The target is arsenate reductase (glutaredoxin) from a Poribacteria bacterium.

Target sequence: MAKDWTLYHNPGCSKSRAAMAYLTDEGIDVDVVEYLDAPPTEGDIRNLLGKLGLAVRDIIRDGEDEYDEAGLGDETLSDGALIAAIVKQPILLQRPIIVRGDSAVIGRPTETIDDLR

Starting nanobody sequence: DVQLVESGGGLVQAGGSLRVSCAASGRTSSIVAMGWFRQAPGKEREFVAAILWFNDRAYYADSVKGRFTISRDSAKNTVYLQMNSLKPEDTAVYYCAAGTSSRYNLIRSESGYSYWGQGTQVTVSS

All structures and outcomes here are computed predictions, and none has been checked by experiment.

## Candidate 1

Q: Binder S29 in CDR1 grazes target P109, binder L52 in CDR2 brushes target L54 and D58, and binder S109 in CDR3 has no lasting contact. Are S29→F, L52→I and S109→T together a help, a hindrance or neither?

A: A large predicted hindrance, so the starting design remains the parent sequence. F29 rests against target E111, while I52 and T109 add no contacts. Elsewhere, binder Y104 loses its packing with target L52 and I106 and its hydrogen bond to the I106 backbone. No single replacement can be blamed.

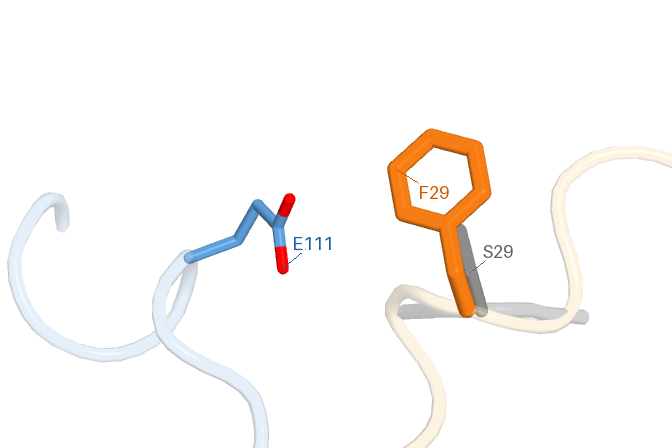
S29→F beside target E111, with the old side chain gray, the new one orange and the target blue. In every panel, a dashed line is a polar contact in that particular model; some don't hold up in repeat predictions, and the text doesn't count them.

## Candidate 2

Q: The lightly touching positions again receive S29→F and L52→I, now with S114→A at a CDR3 position without steady contact. How does this binder compare with the parent sequence?

A: It is predicted to bind far worse and is dropped. It has no reliable placement on the target, so contacts cannot explain the result.

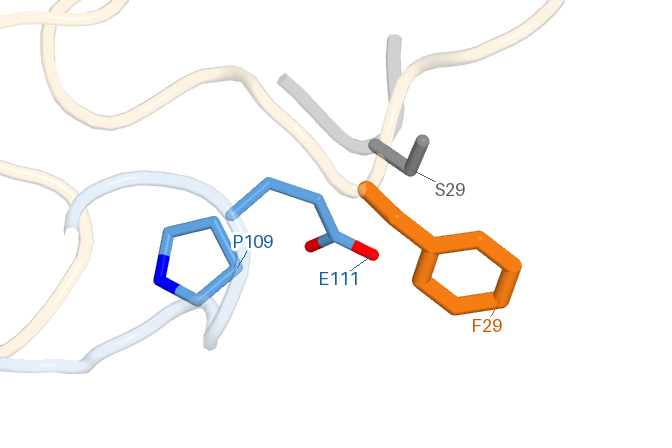
S29→F with target P109 and E111.

## Candidate 3

Q: Binder S102 in CDR3 sits against target V105 and T112 and hydrogen-bonds to target D115 through both backbone and side chain. After S102→N, with L52→I at the interface edge, does predicted binding go down?

A: Yes, steeply, and the parent sequence stays. No convincing complex emerges. The longer asparagine may fit poorly where serine's small hydroxyl meets the aspartate, although L52→I could also contribute.

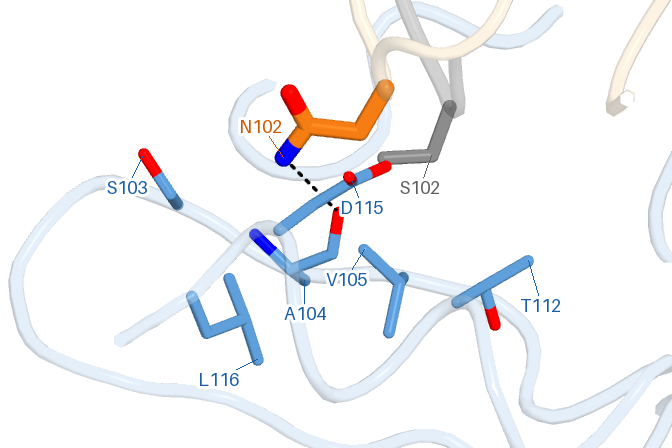
S102→N among target residues including V105, T112 and D115.

## Candidate 4

Q: Binder R57 in CDR2 lies against target R57 and D58, forming a salt bridge with the latter. Binder S102 bonds to target D115, and binder Y104 in CDR3 nestles against target L52, L54 and I106. What is the impact of R57→I, S102→R and Y104→M?

A: Predicted binding strength decreases greatly, and none is kept. The binding arrangement becomes uncertain. Removing a salt bridge, crowding a small site and losing an aromatic ring are all plausible causes.

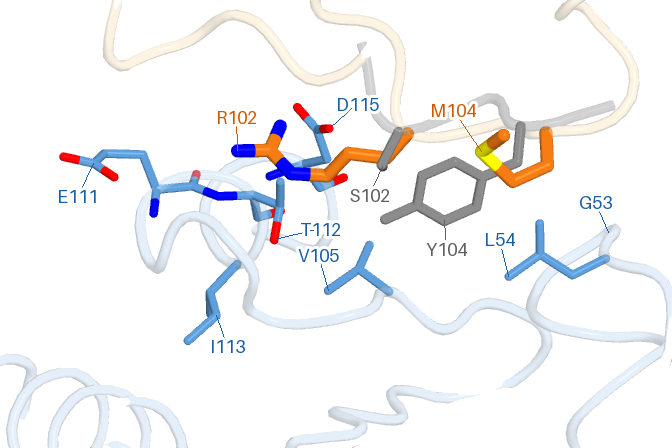
Y104→M and S102→R, overlaid on the parent's pose, near target L54, V105, T112 and D115.

## Candidate 5

Q: Besides its hydrophobic packing, binder Y104 hydrogen-bonds to the backbone of target I106. What is your verdict on Y104→F alone: help, hindrance or neither?

A: A major hindrance to predicted binding, so tyrosine stays. The candidate cannot be placed with confidence. Phenylalanine keeps the ring and lacks only the hydroxyl, which suggests that this polar tip helps seat the loop.

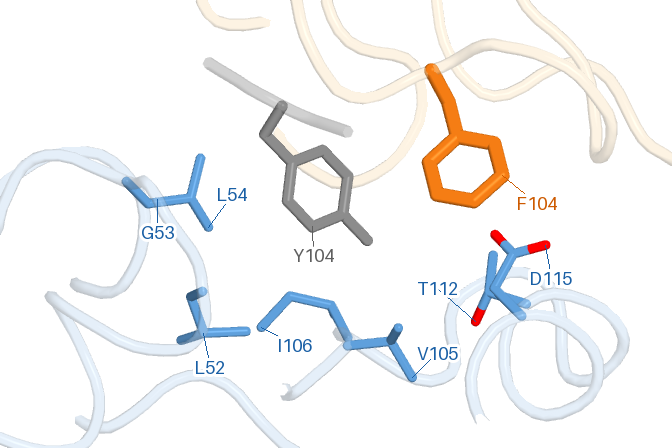
Y104→F, overlaid on the parent's pose, near target L52, L54 and I106.

## Candidate 6

Q: In CDR1, binder I31 skims target P109, and binder V32 skims target P109 and T112. Binder W53 in CDR2 has no stable contact. Following I31→T, V32→A and W53→S, how does binding compare with the parent sequence?

A: It is computed to be much worse, and the set is discarded. There is no dependable structure to inspect. All three replacements remove hydrophobic bulk, which might support the loops even where it hardly meets the target.

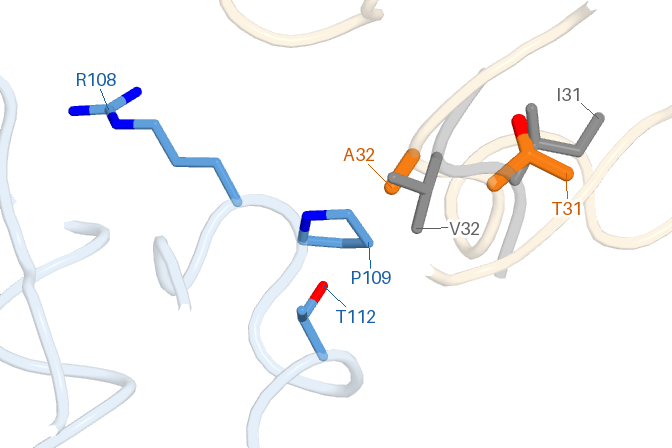
V32→A and I31→T with target R108, P109 and T112.

## Candidate 7

Q: Binder Y104 offers a ring to the target's leucines and a hydrogen bond to its backbone. After Y104→Q, does predicted binding fall?

A: Yes, it falls sharply, leaving the parent sequence in place. The new contacts are uncertain. Glutamine can form hydrogen bonds, but probably lacks the reach and broad, flat surface that tyrosine brings to this patch.

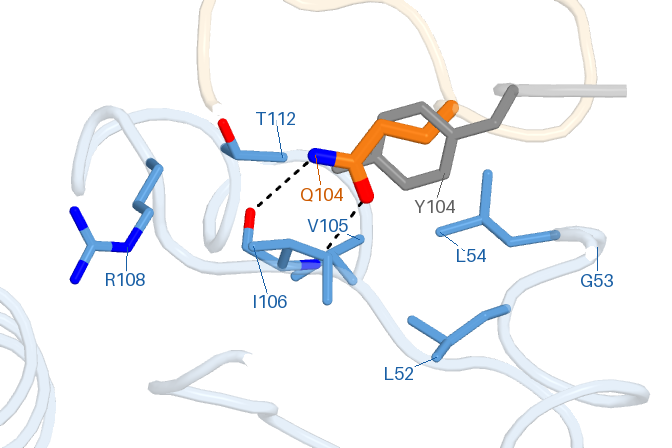
Y104→Q with target residues including L52, L54 and I106.

## Candidate 8

Q: Y104→V puts an aliphatic side chain where the binder's tyrosine meets target L52, L54 and I106. What does it do to binding strength?

A: Modelled strength drops a long way, and valine is rejected. No trustworthy pose is found. Valine is short and has no hydroxyl, so together with phenylalanine and glutamine it suggests that the site prefers a ring and a polar tip combined.

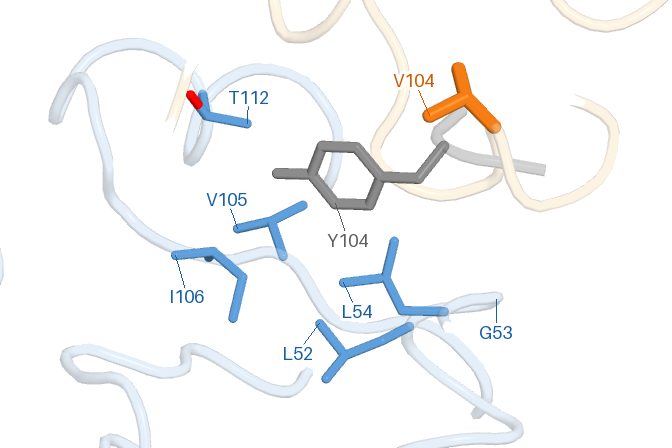
Y104→V near target L52, L54, V105 and I106.

## Candidate 9

Q: Binder L52 only brushes target L54 and D58, and binder S109 has no regular target partner. Do L52→I and S109→T help, hinder or do neither?

A: They strongly hinder predicted binding and are set aside. Their own contacts are unchanged, yet binder Y104 loses its hold on target L52 and I106, as in candidate 1. That loss therefore does not require S29→F. Both new side chains branch near the backbone and might shift the loops.

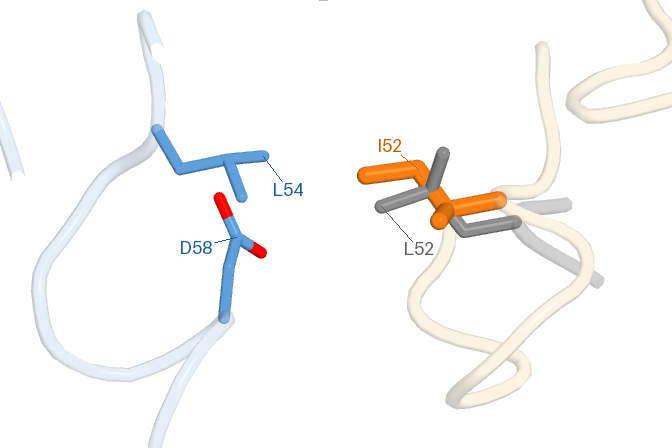
L52→I beside target L54 and D58.

## Candidate 10

Q: In CDR2, binder Y59 hydrogen-bonds to target D58, binder L52 makes glancing contact, and binder W53 makes none that lasts. Following L52→I, W53→S and Y59→Q, how does the binder compare with the parent sequence?

A: It is predicted to bind better and becomes the parent sequence. I52 still touches lightly, S53 and Q59 have no steady contact, and binder F54 gains packing against target L54. Smaller neighbors may let F54 settle differently, but no replacement earns individual credit.

Binder Y104 loses the same contacts as in candidates 1 and 9, including its hydrogen bond. Those losses alone thus cannot explain the earlier setbacks, and that bond may be only part of tyrosine's value.

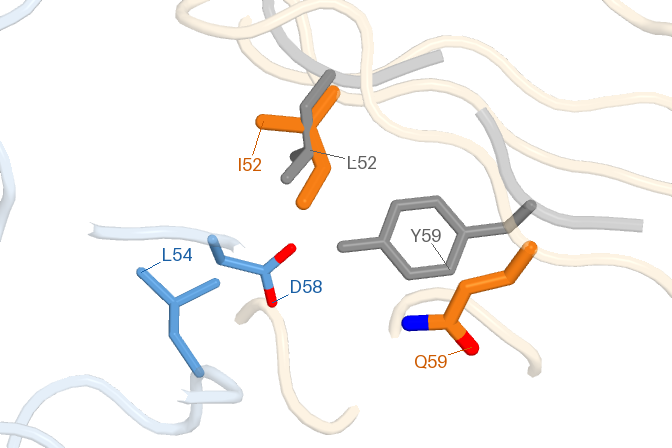
L52→I and Y59→Q with target L54 and D58.

## Candidate 11

Q: Binder S29 still grazes target P109, while binder G112 in CDR3 has no consistent contact. After S29→F and G112→F, does predicted binding go down?

A: No, it goes up, and both enter the parent sequence. F29 leans on target E111, F112 finds no steady partner, and binder R57 now lies near the like-charged target R57. The F29 ring may usefully cover the glutamate's hydrocarbon stem. However, candidate 1 makes that contact too and fares badly, so the surrounding sequence or F112 may matter.

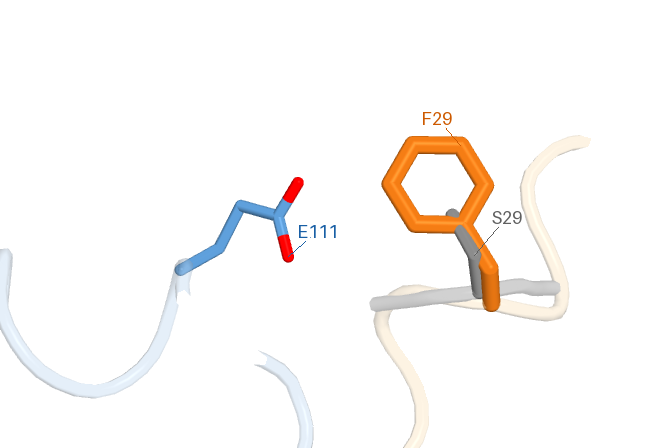
S29→F next to target E111.

## Candidate 12

Q: Binder F54 in CDR2 presses against target L54, Q94, I106 and R108, while binder I52 skims target L54 and D58. What is the impact of I52→V and F54→P?

A: Expected binding strength decreases greatly, and neither is retained. The complex is too uncertain to read. Proline removes a well-surrounded ring and constrains the backbone, making it the likelier cause, though the pair is not separated.

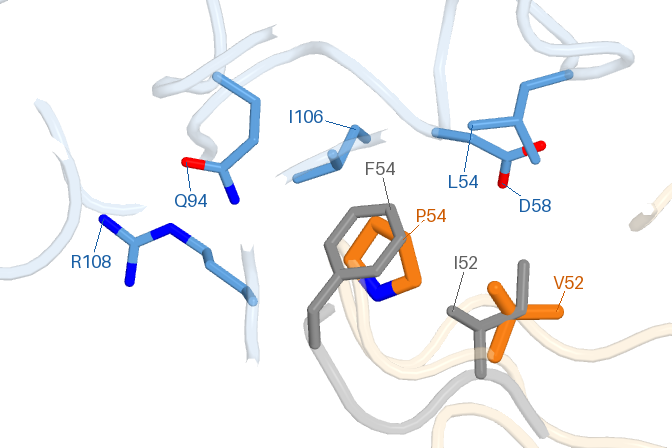
F54→P and I52→V with target L54, D58, Q94, I106 and R108.

## Candidate 13

Q: Binder R57 forms a salt bridge with target D58 but sits close to positive target R57. Binder N105 in CDR3 shares a backbone-to-backbone hydrogen bond with target G53. Are R57→W and N105→S a help, a hindrance or neither?

A: A severe predicted hindrance, so the parent sequence stands. No reliable pose remains. Tryptophan would remove the repulsion but also the salt bridge, which may be worth more. Serine could keep a backbone bond, yet might alter the loop's shape.

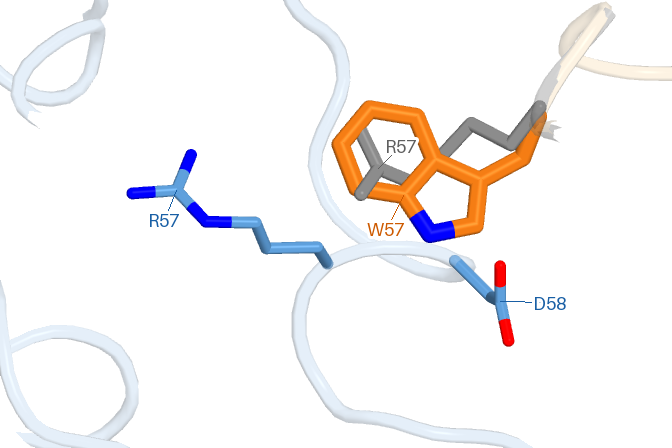
Binder R57→W with target R57 and D58.

## Candidate 14

Q: Binder R108 in CDR3 has no sustained contact with the target. Following R108→P, how does binding compare with the parent sequence?

A: It is modelled as better, and proline is carried forward. P108 has no steady contact either. However, binder S102 gains packing against target D115, and binder Y104 recovers its contact with target L52 and its bond to the target I106 backbone. Binder F54 gives up its packing with target L54. Proline's restricted backbone may hold CDR3 in a shape that suits the site.

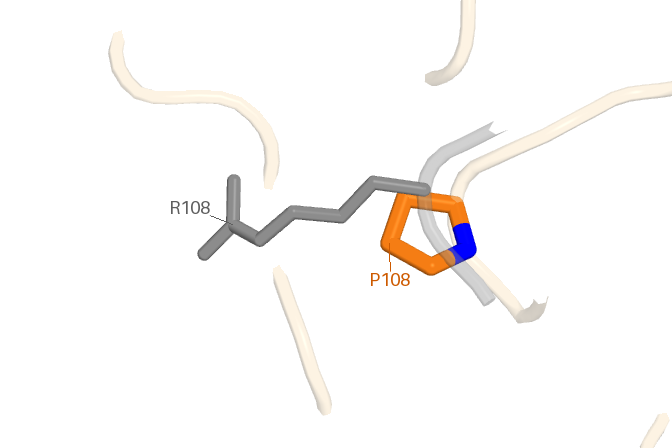
Binder R108→P, with no target residue close enough to draw.

## Candidate 15

Q: Binder F29 rests on target E111, and binder Y104 meets target L52, L54 and I106 with its hydrogen bond in place. After F29→R and Y104→E, does predicted binding decline?

A: Yes, by a wide margin, and both are discarded. No credible placement shows whether arginine pairs with target E111. A charged glutamate on the hydrophobic patch is probably costly, in keeping with the other losses of tyrosine, but F29→R may share the blame.

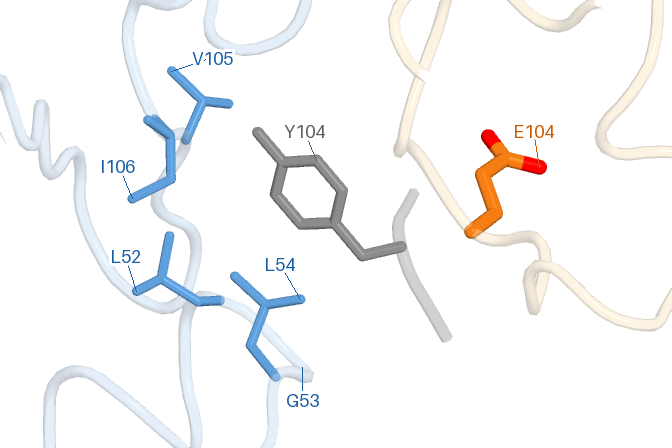
Y104→E, overlaid on the parent's pose, near target L52, L54 and I106.

## Candidate 16

Q: Binder F54 fits against target Q94, I106 and R108, and binder T100 in CDR3 just reaches target D115. How do F54→M and T100→P affect binding strength?

A: Computed strength decreases heavily, so the parent sequence is unchanged. The new contacts cannot be assigned. Flexible methionine may be a poor substitute for a flat ring, or proline may distort CDR3 at this position.

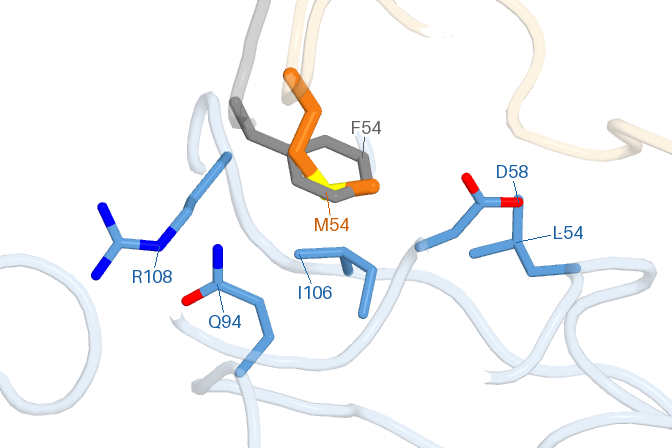
F54→M with target residues including Q94, I106 and R108.

## What the predictions favor

The best design is candidate 14, which has a confidently modelled interface and is predicted to bind far better than the start. It carries S29→F, L52→I, W53→S, Y59→Q, R108→P and G112→F.

Final sequence: DVQLVESGGGLVQAGGSLRVSCAASGRTFSIVAMGWFRQAPGKEREFVAAIISFNDRAQYADSVKGRFTISRDSAKNTVYLQMNSLKPEDTAVYYCAAGTSSRYNLIPSESFYSYWGQGTQVTVSS

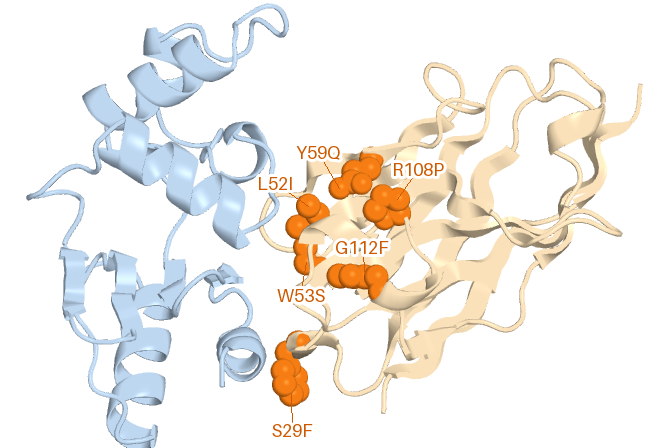
The final complex, with the target pale blue, the binder pale orange and side chains that differ from the start as orange spheres.

The predictions most clearly favor tyrosine at binder position 104, with a ring for target L52, L54 and I106 and a hydroxyl for the backbone there. With less direct evidence, they favor a small hydrogen-bonding serine at binder 102 facing target D115, an aromatic ring at binder 54 against target Q94, I106 and R108, and a positive side chain at binder 57 for target D58. Binder N55, never varied, bonds to the backbone of that same aspartate, and binder F29 adds packing against target E111.

The predicted gains come from changes around this core, including proline at binder 108, which appears to act indirectly. The predictions argue against replacing binder Y104, even with phenylalanine, and against combinations that enlarge binder S102 or remove its partners at the interface, the F54 ring and the R57 charge. Peripheral replacements such as S29→F and L52→I appear in both better and worse candidates, so they need judging in the sequence that will carry them.